The target is a tetratricopeptide repeat-containing protein from Bradyrhizobium yuanmingense.

Target sequence: MLSPRDPFNYNAMLGLALAYHNAGKHADAAEWADKAVRAFPPFFFVGLGQAILCYVGAGRMDDARRLMTECLRQAPQWSRSTAVPPPWVSSPQLGAELMEAFVKAGLPD

Starting minibinder sequence: SKSEYQLKINKIQEEYGKVVSDENLSLEEKIEKIKELLEKMKNIMKNAEGYPEEEKENGKLYYEFVKSDLAQYEKIDEKSQ

Here is the predicted structure of the unmutated complex.
């Protein structure tokens, strides 16, 4: 069994969360986001962005805001105008959805 | 040995966490240290022949994540100039 701290392991959990989110299965997406967040998420606001998206999709706004607060603690100057699309954003539509989720979670202008 | 690759990647993960969480580092200092870590990872991946494919894929995925985080920091820095 791979260690919970193994990047492959938590990346796989985030991948499942995103796949469930894209399929509209928001409760499952949030469950996998929970697992990824518990598995020792080093600061990868690119990776935490997947979890934030999944939490927003599931209506779990307290969890989404908590993760955004952590992102902003580690990068206080981060804002909408400085956001760069993560590599897992496969379409402009997903990119727009992600930015909307970040704003809902508290990403400043 | 086969596990040496994963141990090196794990050390990079620990160092990265310390860098981004360090309240005494400026944005510019974080960027420079993250670039140094990316170079270390590139060297580790170049010398990964013989290690399990799962470990090599893990290192590559982590490298891409850190590189994407760096792009976010660099965009912030660019706007601050």
């Amino acid at each position: 069994m791979l260690s919970p701290r193994d990047p492959f392991n938590y990346n796989a959990m985030l991948g499942l969360a995103l796949a469930y989110h894209n399929a509209g299965k928001h409760a499952d997406a949030a469950e996998w986001a929970d697992k990824a967040v518990r598995a020792f998420p080093p600061f990868f606001f690119v990776g935490l962005g997947q979890a934030i998206l999944c939490y927003v999709g599931a209506g779990r706004m307290d969890d989404a805001r908590r993760l955004m607060t952590e992102c902003l603690r580690q990068a206080p100057q981060w804002s909408r105008s400085t956001a760069v699309p993560p590599p897992w954003v496969s379409s402009p539509q997903l990119g727009a959805e992600l930015m909307e989720a970040f704003v809902k979670a508290g990403l400043p202008d | 040995s086969k596990s040496e690759y994963q141990l090196k990647i794990n050390k990079i993960q620990e160092e990265y966490g310390k860098v981004v969480s360090d309240e005494n580092l400026s944005l510019e200092e974080k960027i420079e240290k993250i670039k140094e870590l990316l170079e270390k990872m590139k060297n580790i991946m170049k010398n990964a022949e013989g290690y399990p494919e799962e470990e090599k894929e893990n290192g590559k995925l982590y490298y891409e994540f850190v590189k994407s985080d760096l792009a976010q920091y660099e965009k912030i820095d660019e706007k601050s100039q």

Every structure and outcome here is a computational prediction, with no laboratory measurement behind it.

## Variant 1: S21R, L61E, Q72Y

With these swaps, the binder's hold on the target is predicted to tighten. Y72, in binder helix 3, keeps glutamine's hydrogen bonds to target W78 and the V84 backbone, while its ring adds packing against V46, W78 and P86. In helix 1, R21 settles against target F43 and R73, despite sharing the latter's charge, and E61 in helix 3 rests on target F8. The ring plausibly suits its nonpolar surroundings, but no swap can be credited alone. This becomes the parent sequence.

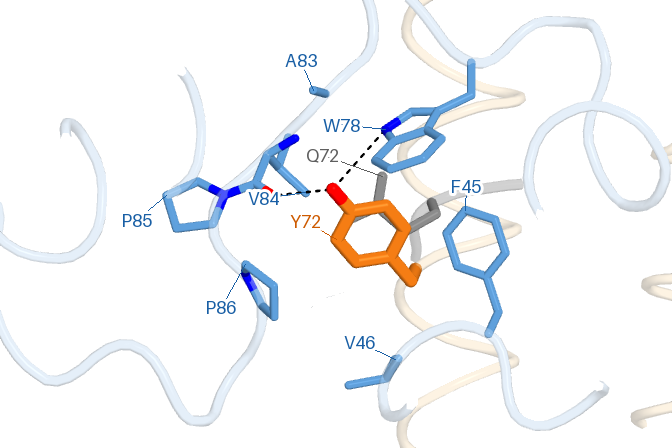
Q72Y beside target F45, W78, V84 and P86, with the old side chain gray, the new one orange and target residues blue. Each close-up shows one of several predicted models, with close polar atoms joined by dashes; only those that persist from model to model count as bonds in the text.

## Variant 2: R21K, D69V, S80Y

Predicted binding moves sharply downward, and the binder cannot be placed reliably. In the parent sequence, D69 in helix 3 hydrogen-bonds to the backbone of target F45 and V46, which a valine side chain cannot do. That is a likely cause, although the swaps near target R73 and Q77 may contribute. The parent sequence stays.

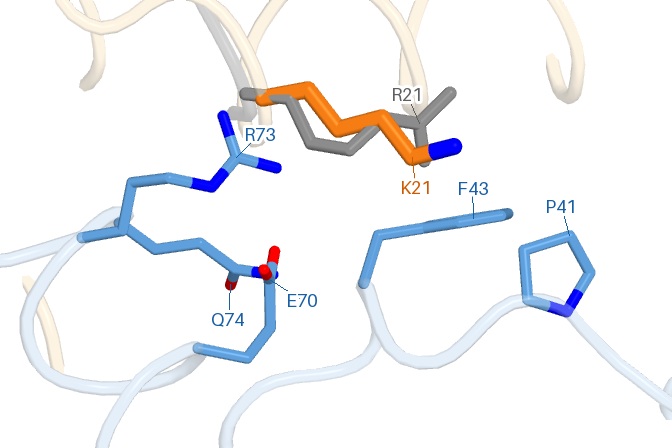
R21K laid onto the parent's pose, near target F43, E70 and R73.

## Variant 3: Y72T, K75P, K79R

Checked in silico, this trio looks like a large downgrade, with no dependable docking arrangement. Threonine is probably too short to replace Y72 between target F45, W78 and P86. Proline could distort helix 3 where K75 meets target V84, while K79R, beside target T82, is chemically milder. All three are dropped.

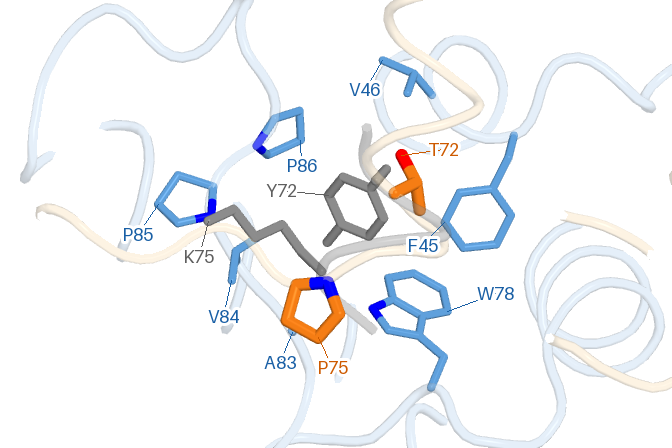
Y72T and K75P laid onto the parent's pose, near target F45, W78 and V84.

## Variant 4: E23D, Y62W, Y72F

The predicted affinity of this variant trails that of the parent sequence. Lacking the hydroxyl, F72 loses the hydrogen bonds to target W78 and V84, along with packing on V46. W62 keeps target F44 but gives up P7 and F40, while the binder's loop residue D23 preserves the salt bridge to target R73. The losses at 62 and 72 are the likelier causes, and none of the swaps is kept.

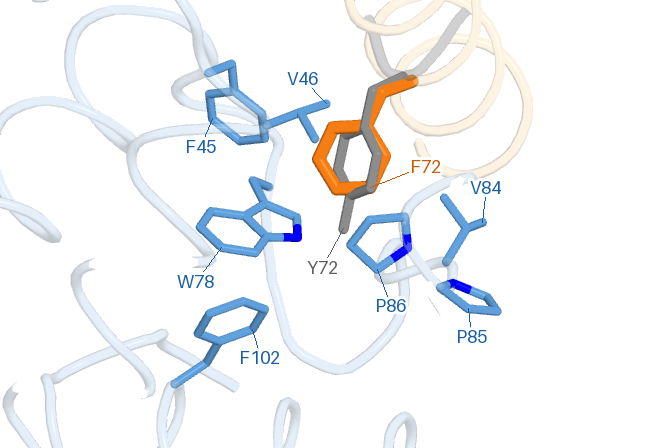
Y72F among target F45, V46, W78, V84 and P86.

## Variant 5: Y73F

In this model, Y73F appears to leave the binder better at binding the target. The helix 3 ring still lies against target F45, Q74 and A75, but its hydrogen bond to Q74 disappears. Elsewhere, binder K30 gains a bond to the target R73 backbone, and binder N58 loses one to target D6. This site seems to value the ring more than the hydroxyl. Y73F joins the parent sequence.

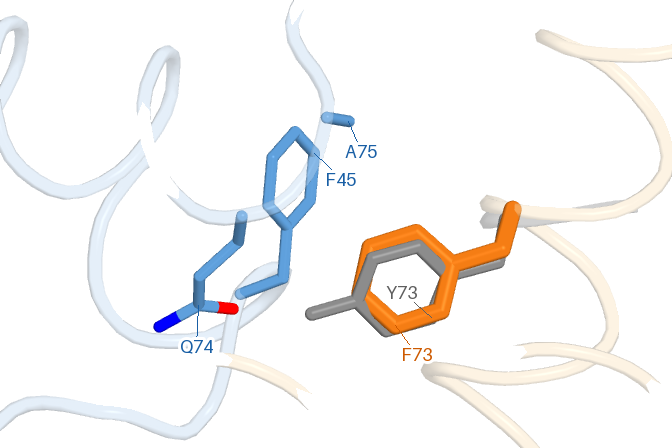
Y73F against target F45, Q74 and A75.

## Variant 6: F65N

Provided F65N is present, the binder's grip is expected to tighten. Phenylalanine in helix 3 packs against target Y10, N11 and F44. Asparagine keeps the F44 contact and hydrogen-bonds to N11, which binder E61 now engages too. An amide probably matches this partly polar patch better than a bare ring does. The swap is carried forward.

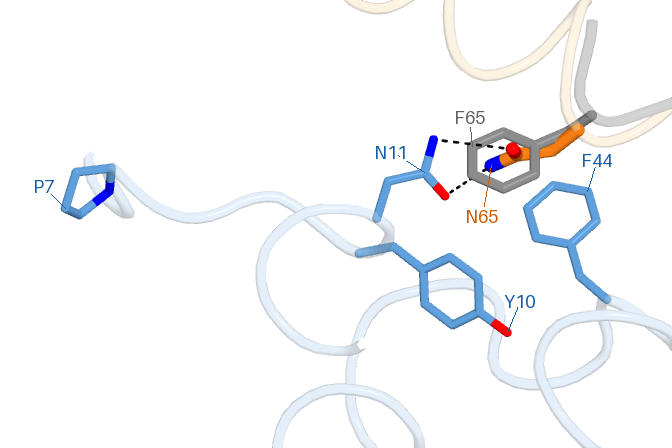
F65N beside target Y10, N11 and F44.

## Variant 7: Q13A

Predicted binding moves in neither direction. Q13, in helix 1, only grazes target F43, and alanine touches target L2 instead. The glutamine evidently contributes little, so trimming it seems to cost little. The parent sequence keeps Q13.

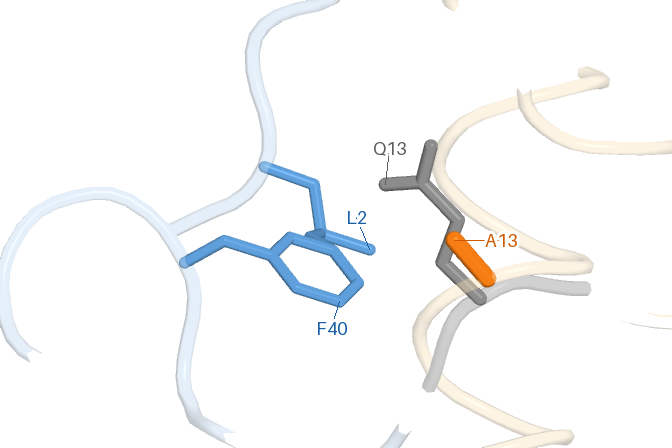
Q13A with target L2 and F40.

## Variant 8: Q13I, V66W, D69L

In silico, these swaps amount to a large downgrade. I13 reaches target F43, and W66 in helix 3 contacts F44 as valine does. L69 still touches target F45 but cannot form aspartate's backbone hydrogen bonds, and binder N65 loses its bond to target N11. Extra hydrophobic bulk seems a poor substitute for these polar links. The variant is set aside.

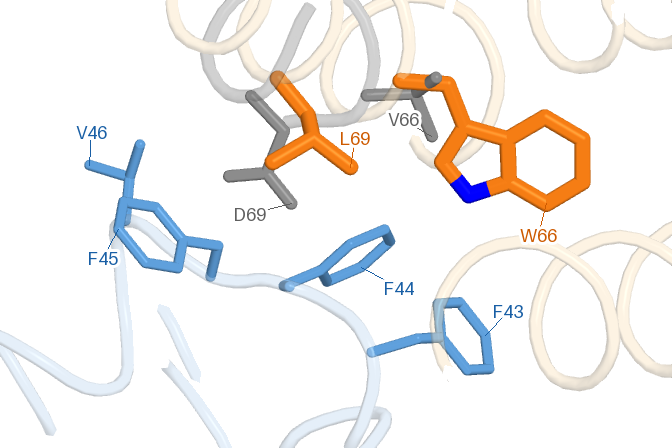
D69L and V66W along target F43, F44, F45 and V46.

## Variant 9: Q13A, E23D, V66G

The computed affinity of this combination exceeds that of the parent sequence. A13 now nestles against target P42 and F43, D23 forms a salt bridge with target R73, and G66 gives up valine's contact with target F44. Binder R21 and N65 gain hydrogen bonds to the target P42 backbone and Y10, respectively. Smaller side chains may let the helices settle differently. Q13A alone makes no predicted difference, so the gain appears to need at least one of the other swaps. All three enter the parent sequence.

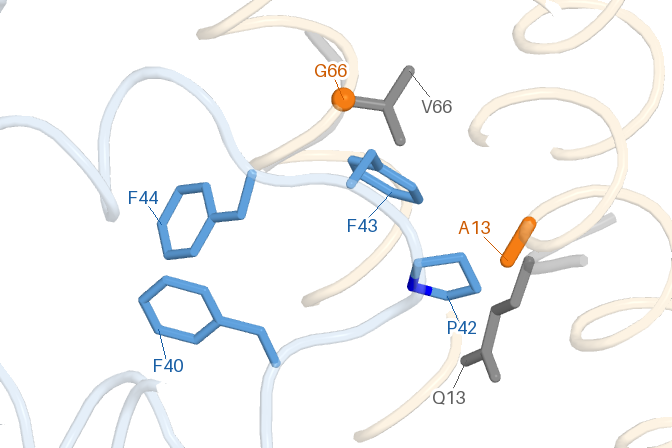
Q13A and V66G near target P42, F43 and F44.

## Variant 10: R21W, G66K, D69Y

In this model, the binder appears far worse at binding, and its position on the target is uncertain. Tryptophan cannot reproduce the salt bridge that R21 now makes with target E70. Lysine adds bulk near target F43, and tyrosine replaces the carboxylate that bonds to the target backbone from F44 to V46. Any of these could be responsible, and none is retained.

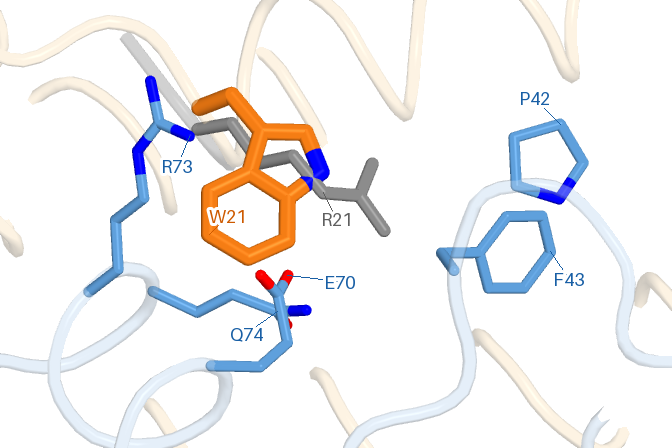
R21W laid onto the parent's pose, near target P42, E70 and R73.

## Variant 11: D22N, Y62F, A71E

With these swaps, the binder's predicted hold stays about the same. Positions 22 and 71 make no lasting contact with the target before or after. F62 moves from target Y10 and P41 to F44, while binder E61 gains contact with target N11 and binder A13 leaves P42 and F43. Gains and losses may simply cancel. The parent sequence is unchanged.

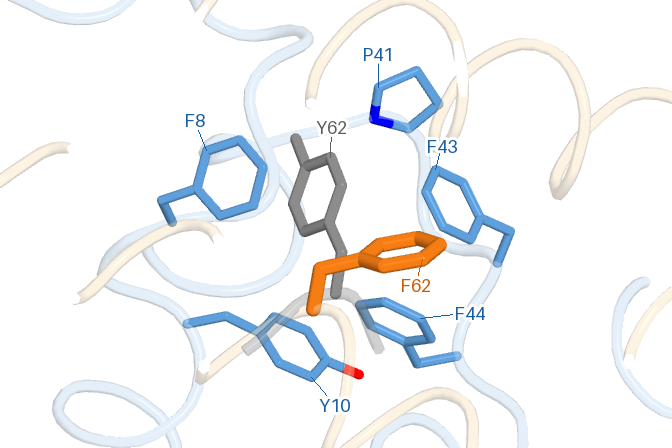
Y62F among target Y10, P41 and F44.

## Variant 12: S80T

The direction of predicted binding is downward. At the end of helix 3, serine and threonine both lie against target Q77, so the contacts do not explain the decline. S80 stays.

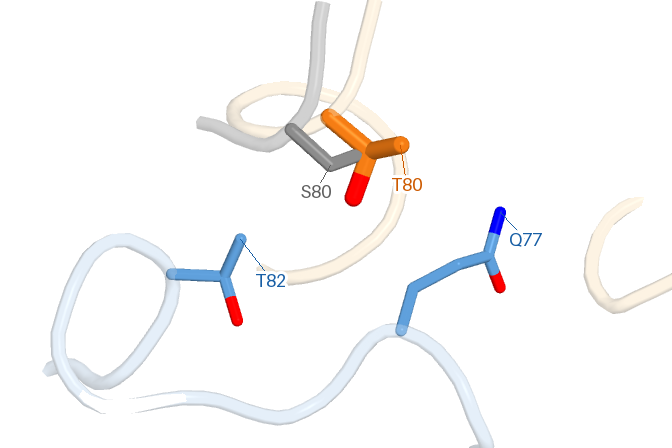
S80T beside target Q77 and T82.

## Variant 13: L27R

Checked by computation, L27R looks like a large downgrade. Leucine in helix 2 packs against target A75 and Q77, whereas arginine keeps only Q77. Nearby, binder K30 loses its hydrogen bonds to the backbone of target R73 and Q74. A long, charged side chain probably fits poorly here and unsettles its neighbor. The parent sequence keeps leucine.

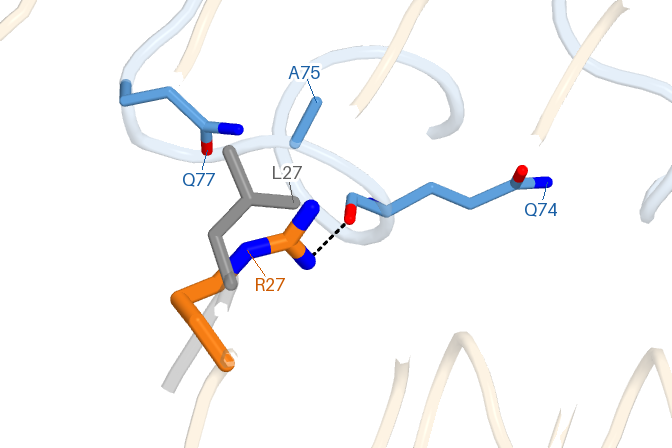
L27R near target Q74, A75 and Q77.

## Variant 14: A13S, Y16N, I76E

Predicted affinity falls far behind that of the parent sequence, and no trustworthy complex emerges. All three swaps make a packing residue more polar: A13 and Y16 in helix 1 cover target F43, and I76 in helix 3 meets target F45, Q77 and W78. Placing a charge against those aromatic rings may be especially costly, but I76E is not tested alone. The variant is discarded.

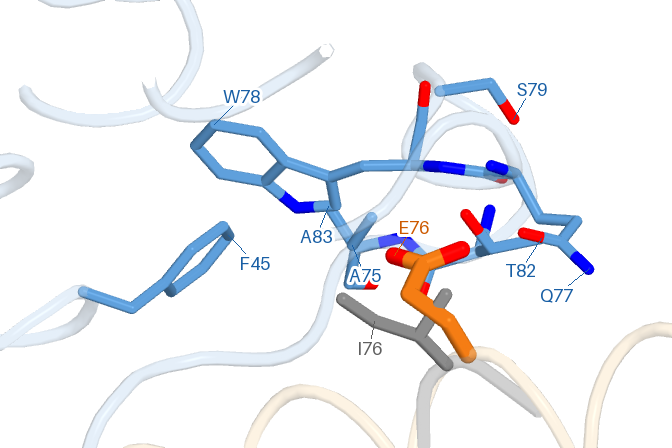
I76E laid onto the parent's pose, near target F45, Q77 and W78.

## Variant 15: D69E

In this model, D69E leaves the binder much worse at binding. Glutamate keeps the hydrogen bonds to the backbone of target F44, F45 and V46, and even adds packing on F43 and V46. However, binder R21 loses its bond to target P42 and its packing on E70 and R73. The extra methylene may shift the binder, suggesting that length matters here as well as charge. D69 remains.

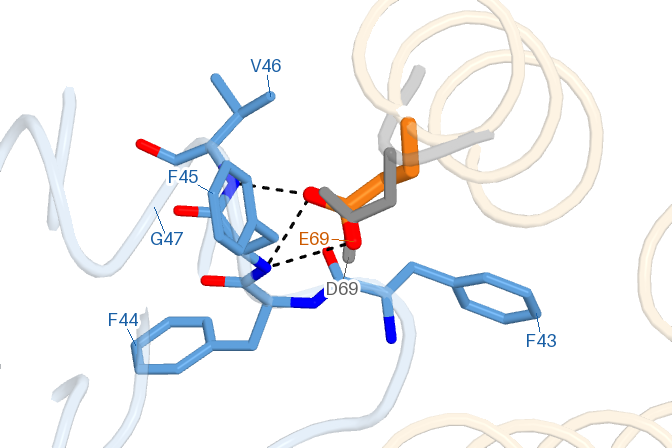
D69E along target F43, F44, F45 and V46.

## Variant 16: Y16F

With Y16F present, the binder's grip is expected to hold steady. Either ring packs against target F43, so the hydroxyl seems dispensable, although binder F73 loses contact with target Q74. The swap is not adopted.

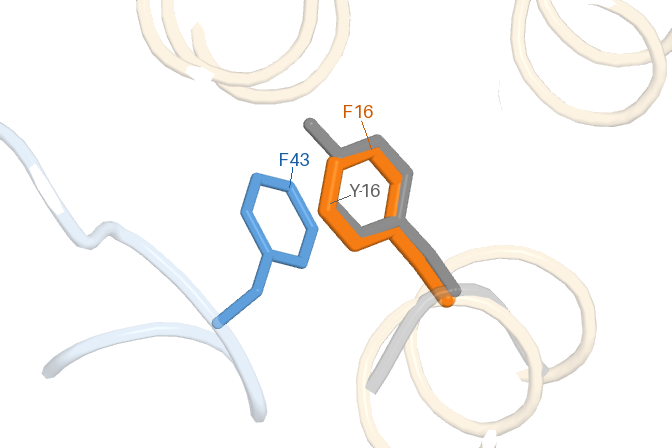
Y16F against target F43.

## What the target wants

The best design is variant 9, which carries Q13A, S21R, E23D, L61E, F65N, V66G, Q72Y and Y73F. Its interface is modelled with confidence, and its predicted binding is far better than that of the starting minibinder.

Final sequence: SKSEYQLKINKIAEEYGKVVRDDNLSLEEKIEKIKELLEKMKNIMKNAEGYPEEEKENGKEYYENGKSDLAYFEKIDEKSQ

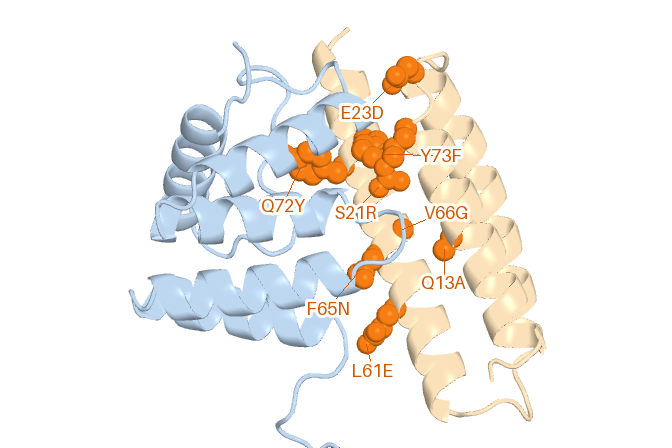
The final complex, with the target pale blue, the binder pale orange and side chains that differ from the start as orange spheres.

The predictions favor a binder whose helix 3 presents aspartate at 69 to the backbone of target F44 through V46. Every variant replacing it fares far worse, even with glutamate alone. Around target F45 and W78, they favor tyrosine at 72, which both packs and hydrogen-bonds, phenylalanine at 73, and probably a hydrophobic residue at 76. Asparagine suits position 65, facing target Y10 and N11.

On the other helices, the favored choices are an aromatic ring at 16 against target F43 and leucine at 27 against target A75, with K30 reaching the nearby target backbone. R21 and D23 pair with target E70 and R73, and small residues work at 13 and 66, though these four choices are supported only in combination.

The predictions argue against arginine at 27 and threonine at 80. Less directly, they also disfavor bulk at 66, proline at 75, charge at 76 and losing the hydroxyl at 72.